# Engineering a nanobody against ParE

A leucine near the N terminus of ParE, a plasmid stabilization system protein from Myxococcia, offers a binder two holds: a hydrophobic side chain and a strand backbone available for hydrogen bonding. Here a nanobody directed at this strand and its neighbouring helices is mutated stepwise. All structures and changes in binding come from computation, not experiment.

Target: MIHLELHPGAAQEVDAIIDWYEDQREGLGAEFLAQLRRDLQSITENPRTNPPWPGARTRALDVRRFIMERFPFVLPYVMREDLVVVLAIAHVRRRPGYWLERAKPPRRR

Starting nanobody: QVQLVESGGGSVQAGGSLRLSCAASGQLNSRYTLGWFRQAPGKEREGVAALSVKLRLAYYADSVKGRFTVSLDNAKNTVYLQMNSLKPEDTALYYCAARVGDSVRISPGDDYDYWGQGTQVTVSA

Co-folded model of the target and the binder:
Amino acid sequence: MIHLELHPGAAQEVDAIIDWYEDQREGLGAEFLAQLRRDLQSITENPRTNPPWPGARTRALDVRRFIMERFPFVLPYVMREDLVVVLAIAHVRRRPGYWLERAKPPRRR
Amino acid sequence: QVQLVESGGGSVQAGGSLRLSCAASGQLNSRYTLGWFRQAPGKEREGVAALSVKLRLAYYADSVKGRFTVSLDNAKNTVYLQMNSLKPEDTALYYCAARVGDSVRISPGDDYDYWGQGTQVTVSA
Repeated sequence: MIHLELHPGAAQEVDAIIDWYEDQREGLGAEFLAQLRRDLQSITENPRTNPPWPGARTRALDVRRFIMERFPFVLPYVMREDLVVVLAIAHVRRRPGYWLERAKPPRRR
Repeated sequence: QVQLVESGGGSVQAGGSLRLSCAASGQLNSRYTLGWFRQAPGKEREGVAALSVKLRLAYYADSVKGRFTVSLDNAKNTVYLQMNSLKPEDTALYYCAARVGDSVRISPGDDYDYWGQGTQVTVSA
């Protein structure tokens, strides 16, 4: 069974993106969230089929990417056995790899 | 700290429906993931469904996908599990659970922090 987790930074980005879209048009944040749900489900269904993130550091960390439909975001993620960790909800215009430090495994008890 | 109380369990014939409720006595904020788990006699406890409060995103075990639906009524601090097309293998003690943490987690894992007492669901052939 594949599990999914948002890094805390990614979770914060979801909140900020929803607020921004709601400021643009009522209900647009809900549309973004609905699309995000579909895309997260797609990742969990086939986590090893999405292409790697280009670049030496991201390839060494085995970072993969999922491109969101309809909205200008990319979802970098890593696999840890049966866990998908989504590192960011990254706007396509932001500096690539700002989320790289999030790829370190979390310490969980 | 949150306390969780399940209700809505009972006996039903195969093909029937039940809706479980889980009332929370504490505040459910965006840091919570809410899960439904079940344990049949002689079996290990297994995750059934999970719901991220932040994302309103649900995850389902393959064995219940398409038949069960998890939802949240934020105003009532209550999470629901709608169970349709019930089968005898769905017979179990059903638990509500809540997880708080630094990351939003959408998986029914053993790292849940708060647990209800359980409600019995029995499905007759």

Numbering is sequential along each chain, not by an antibody scheme. In CDR3, Val104 and Ile106 pair backbones with target Leu6 and Leu4, while Arg105 forms a salt bridge with target Glu5. In CDR2, Leu55 rests against target Leu6 and Leu40, and Lys54 bridges to target Asp15. Each mutant is built from and compared with the working design, the best so far.

## 1. Positions 99 and 107

The mutant p.Arg99Lys, p.Ser107Gly is a poorer predicted binder. Arg99 has no stable target contact, whereas Ser107 lies against target His3. Glycine removes that side chain and may loosen CDR3, although the mutant cannot be placed reliably.

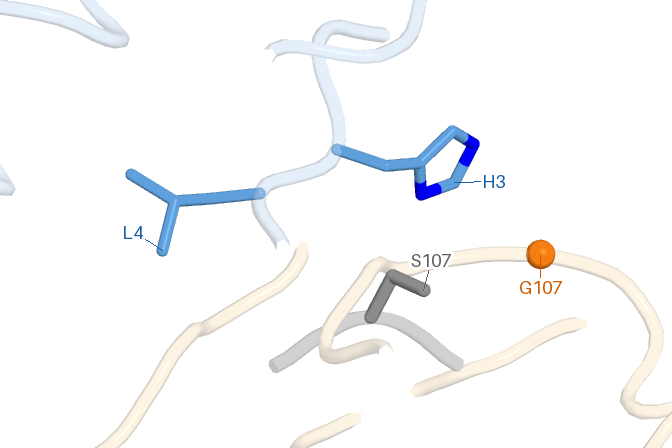
The p.Ser107Gly mutation overlaid on the earlier pose, with the old residue gray, the new orange, and target His3 and Leu4 blue. Only one of the repeated predictions is pictured each time, with dashes for its possible hydrogen bonds; the text counts only contacts that most of the models share.

## 2. Positions 56, 58 and 105

With p.Arg56Gly, p.Ala58Val and p.Arg105Tyr, computed binding goes down. Beforehand, Arg56 contacts target Arg37 and Arg105 pairs with target Glu5. The new arrangement is uncertain, but glycine offers no side chain for packing and tyrosine no charge for a salt bridge.

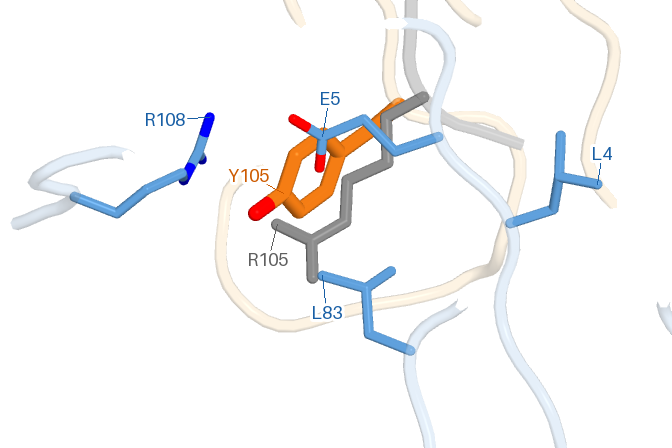
Overlay of p.Arg105Tyr on the earlier pose, near target Leu4 and Glu5.

## 3. Positions 54, 105 and 106

Together, p.Lys54Trp, p.Arg105Val and p.Ile106Asn are expected to reduce affinity greatly. No dependable pose emerges. Losing the positive partners of target Asp15 and Glu5 is a plausible cause, and asparagine, a poor strand former, may weaken pairing with target Leu4.

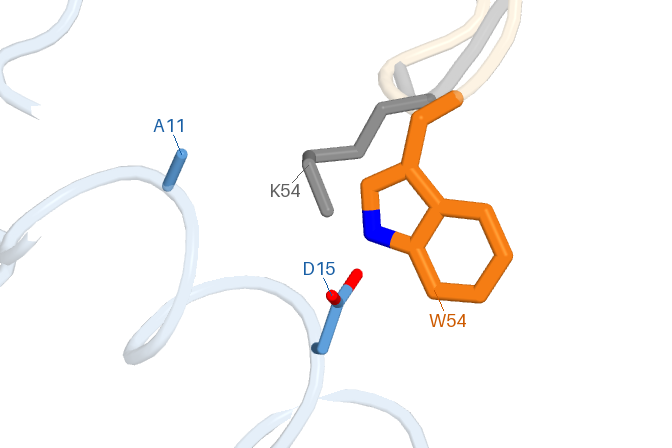
Overlay of p.Lys54Trp on the earlier pose, near target Ala11 and Asp15.

## 4. Positions 105 and 111

A nanobody carrying p.Arg105Lys and p.Asp111Lys is predicted to bind far worse. Its placement is unresolved. Lysine keeps Arg105's charge but may fit target Glu5 less well without the flat guanidinium group. Asp111 has no steady target partner, so its charge reversal could act indirectly.

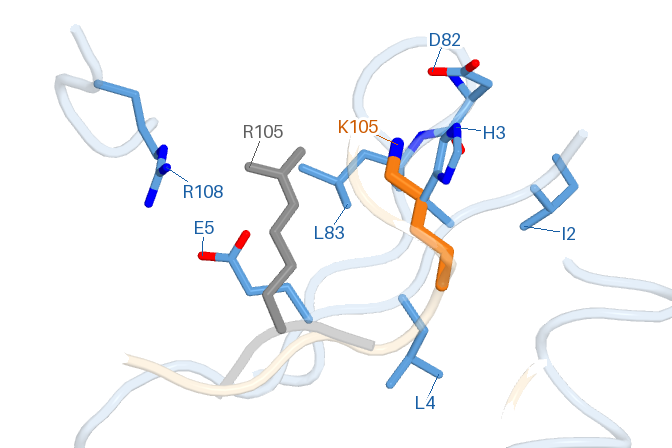
Overlay of p.Arg105Lys on the earlier pose, near target His3, Leu4 and Glu5.

## 5. Positions 29 and 101

The pair p.Asn29Asp and p.Gly101Ser is expected to enhance affinity. Neither position steadily touches the target, before or after. Nearby, binder Asp102 gains packing against target Pro8, while binder Ser103 loses its hydrogen bond to target Glu5. Replacing a flexible glycine may adjust CDR3. Both mutations enter the working design.

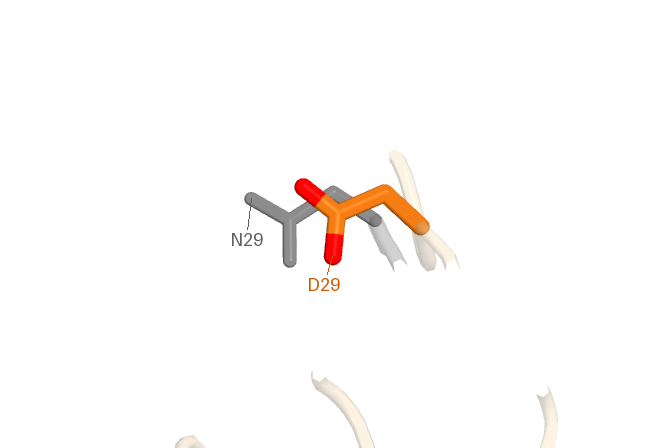
The p.Asn29Asp mutation, with no target residue close enough to draw.

## 6. Positions 55, 57 and 103

Combining p.Leu55Trp, p.Leu57Arg and p.Ser103His gives a much poorer predicted binder, with no trustworthy pose. Tryptophan may crowd the space Leu55 fills beside target Leu6 and Leu40. Arginine puts positive charge where Leu57 meets target Arg37, and histidine adds bulk by target Glu5 and Pro8.

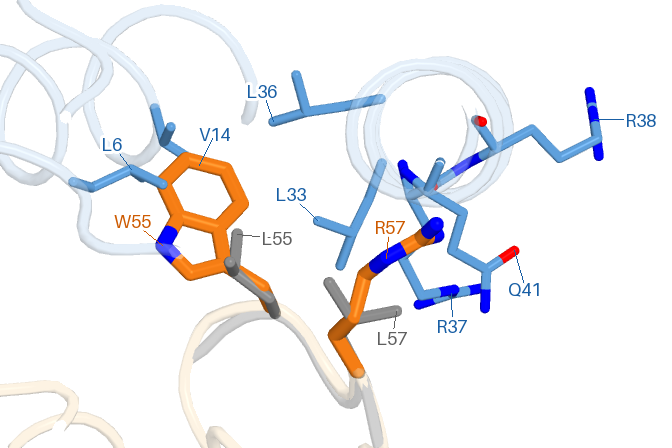
Overlay of p.Leu55Trp and p.Leu57Arg on the earlier pose, near target Leu6, Arg37 and Gln41.

## 7. Positions 103 and 105

The mutations p.Ser103Val and p.Arg105Val are expected to hurt binding. Both original residues touch target Glu5, whose carboxylate valine cannot complement. The new contacts are unclear, but every mutant so far that replaces Arg105 loses ground.

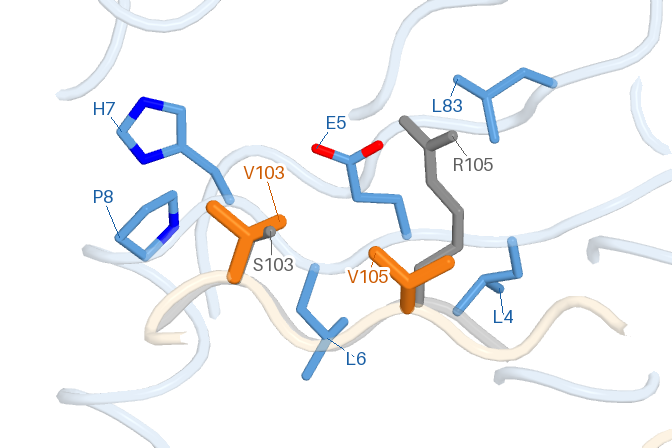
The p.Ser103Val and p.Arg105Val mutations beside target Glu5, Leu6 and Pro8.

## 8. Positions 99 and 108

With p.Arg99Tyr and p.Pro108Leu, computed binding goes up sharply. Pro108 only rests against target His3, whereas Leu108 hydrogen-bonds to it through the backbone. Replacing proline frees an amide NH and relaxes the chain, which may explain the gain. Tyr99, like Arg99, makes no lasting target contact but could contribute indirectly. Both mutations are carried forward.

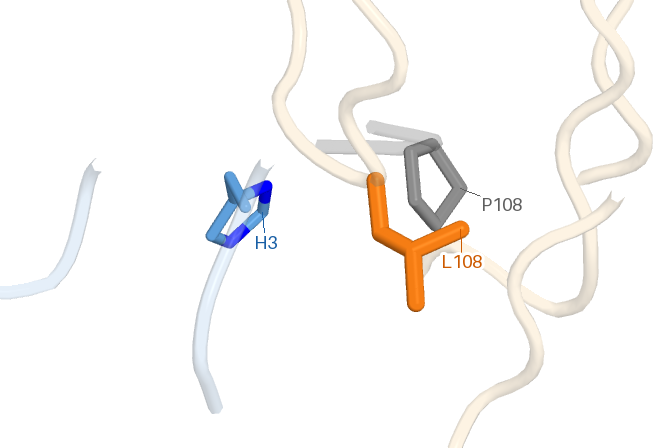
The p.Pro108Leu mutation beside target His3.

## 9. Positions 34, 100 and 110

The mutant p.Leu34Val, p.Val100Asn, p.Asp110Leu is a better predicted binder. None of these positions holds a stable target contact in either form, so the contacts do not explain the result. This mutant becomes the working design.

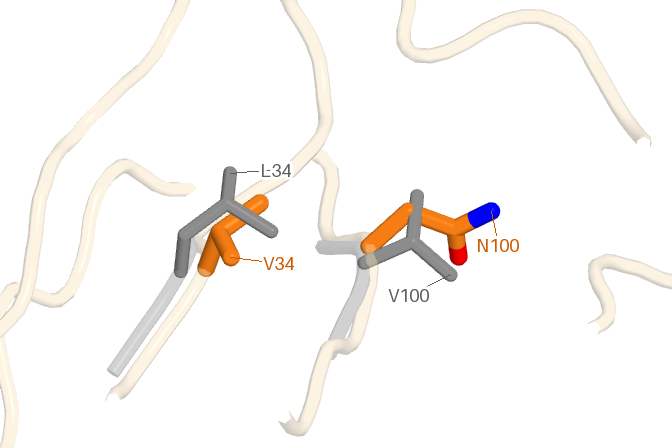
The p.Leu34Val and p.Val100Asn mutations, with no target residue within drawing range.

## 10. Positions 55 and 102

Introducing p.Leu55Trp and p.Asp102Trp is expected to hurt binding badly. Large rings replace the residues that meet target Leu6 and Leu40, and target Pro8, respectively. As in mutant 6, the complex cannot be modelled with confidence, again suggesting limited room at position 55.

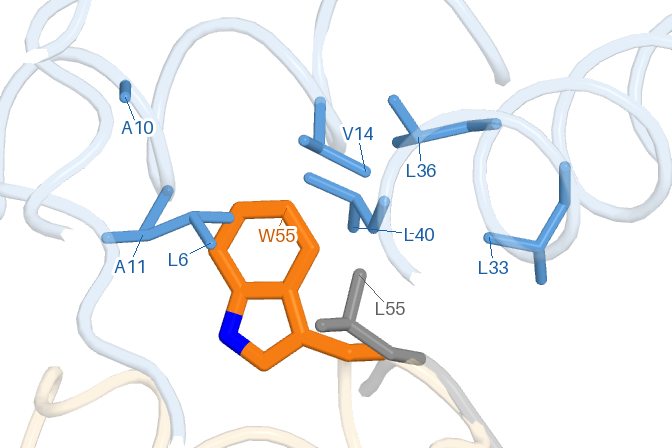
Overlay of p.Leu55Trp on the earlier pose, among target Leu6, Val14, Leu33, Leu36 and Leu40.

## 11. Positions 59, 103 and 104

With p.Tyr59Thr, p.Ser103Thr and p.Val104Ile, the nanobody is predicted to bind much worse. Tyr59 lies across target His3, Leu4 and Thr44, hydrogen-bonding to the last. The shorter Thr59 instead bonds to the backbone of target Ile2. Thr103 shifts from target Pro8 to Glu5, and binder Asp102 also leaves Pro8. Ile104 keeps its pairing with target Leu6 and reaches Ala11, apparently too little compensation.

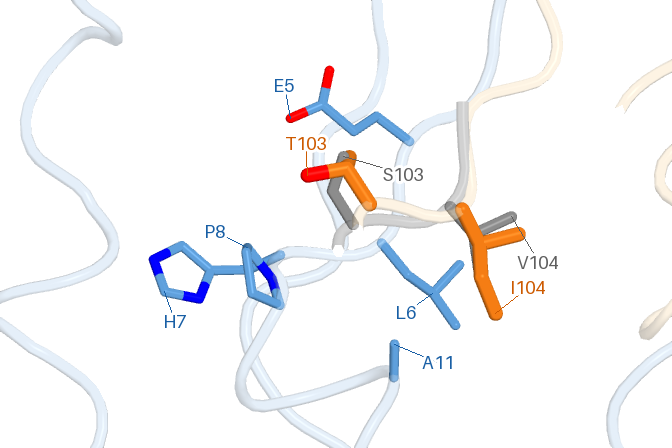
The p.Val104Ile and p.Ser103Thr mutations beside target Glu5, Leu6, Pro8 and Ala11.

## 12. Positions 59, 104 and 109

The set p.Tyr59His, p.Val104Trp and p.Gly109Leu is expected to reduce affinity severely. The resulting geometry is uncertain. Histidine may fall short of target Thr44, tryptophan may disrupt pairing with target Leu6, and replacing the noncontacting Gly109 could strain CDR3.

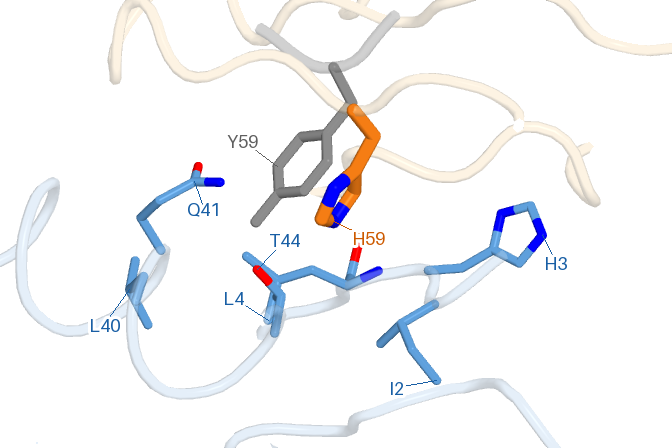
The p.Tyr59His mutation beside target His3, Leu4 and Thr44.

## 13. Positions 57 and 107

After p.Leu57Thr and p.Ser107Trp, computed binding goes down steeply, and no reliable complex forms in the model. Leu57 covers target Arg37, Leu40 and Gln41, a helical surface that threonine is probably too short to span. Ser107 now lacks a steady target contact, but tryptophan there might distort the loop.

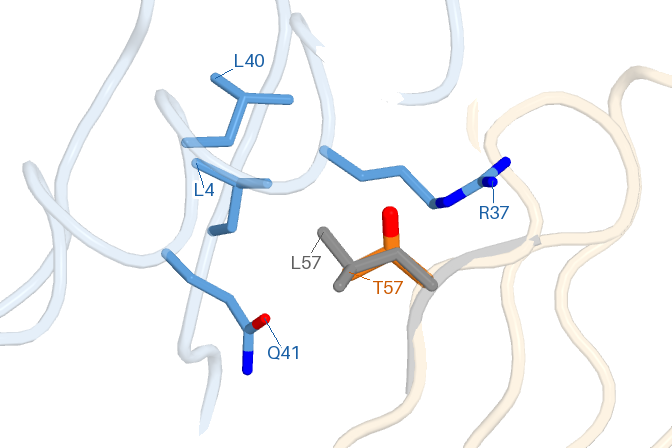
Overlay of p.Leu57Thr on the earlier pose, near target Arg37, Leu40 and Gln41.

## 14. Positions 54 and 106

The mutant p.Lys54Phe, p.Ile106Val is a far poorer predicted binder. Phe54 retains packing with target Ala11 and Val14 and adds Leu6, but touches Asp15 without balancing its charge. Binder Arg31 takes up a salt bridge with that aspartate, yet does not rescue the mutant. Val106 preserves pairing with target Leu4, so losing lysine seems the likelier cause.

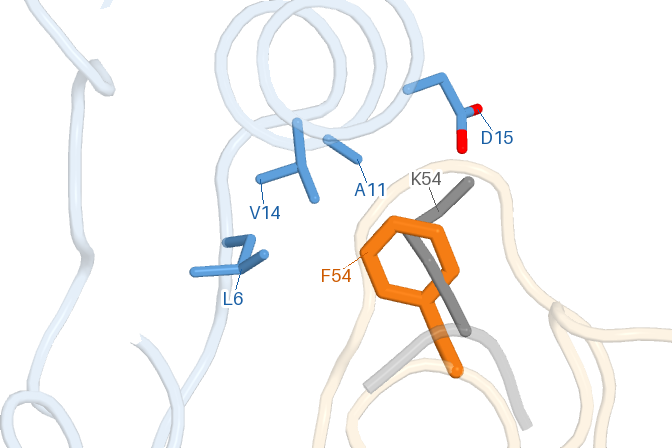
The p.Lys54Phe mutation beside target Leu6, Ala11, Val14 and Asp15.

## 15. Positions 59 and 102

Pairing p.Tyr59Asn with p.Asp102Val is expected to hurt binding greatly. Asn59 only grazes target Met1, Ile2 and His3, forfeiting tyrosine's packing and its hydrogen bond to target Thr44. Val102 still meets target Pro8, which points toward the missing ring as the main cost.

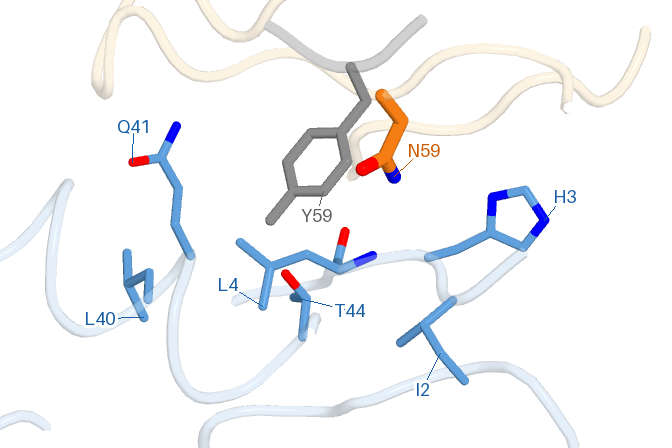
The p.Tyr59Asn mutation beside target Ile2, His3, Leu4 and Thr44.

## 16. Positions 56 and 102

A nanobody with p.Arg56Gln and p.Asp102Phe is predicted to bind far worse, and its position on the target is doubtful. Arg56 only brushes target Arg37 in the working design, so a bulky ring beside target Pro8 may be the larger problem.

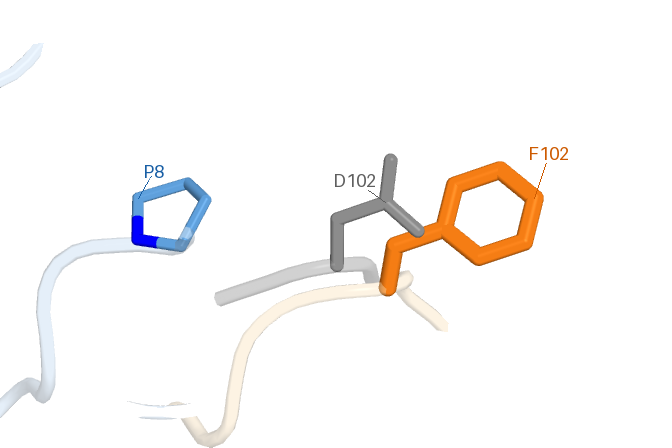
The p.Asp102Phe mutation beside target Pro8.

## What this target wants

The best design is mutant 9, predicted to bind far better than the start, with a confidently modelled interface. It carries p.Asn29Asp, p.Leu34Val, p.Arg99Tyr, p.Val100Asn, p.Gly101Ser, p.Pro108Leu and p.Asp110Leu.

Final nanobody: QVQLVESGGGSVQAGGSLRLSCAASGQLDSRYTVGWFRQAPGKEREGVAALSVKLRLAYYADSVKGRFTVSLDNAKNTVYLQMNSLKPEDTALYYCAAYNSDSVRISLGLDYDYWGQGTQVTVSA

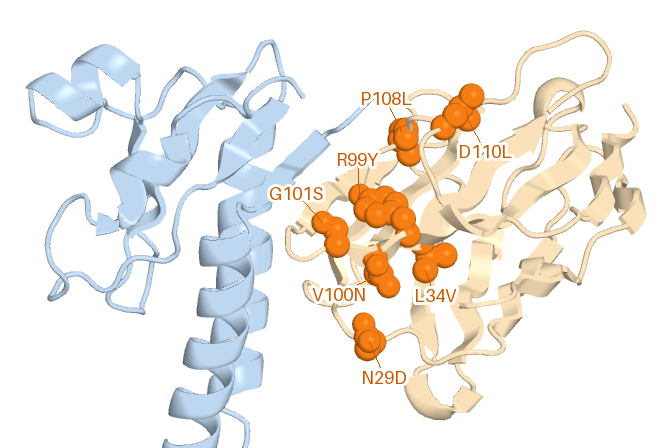
The final complex, with the target pale blue, the binder pale orange and mutated side chains as orange spheres.

No mutation is tested alone, so individual preferences remain inferences. In CDR2, the predictions favor lysine at 54, combining nonpolar packing with a charge for target Asp15. They favor medium-sized leucines at 55 and 57 around target Leu40, and tyrosine at 59, long enough to reach target Thr44.

In CDR3, they favor the strand formers Val104 and Ile106 opposite target Leu6 and Leu4, with small, polar Asp102 and Ser103 beside target Pro8. Arg105 remains against target Glu5, though without its original salt bridge. Leucine is favored over proline at 108 and ends up against target Met1.

The predictions disfavor large rings at 54, 55, 102 and 104, shorter residues at 57 and 59, and replacing Arg105. The computed gains come from preserving the central contacts while varying positions at the edge of the interface or outside it.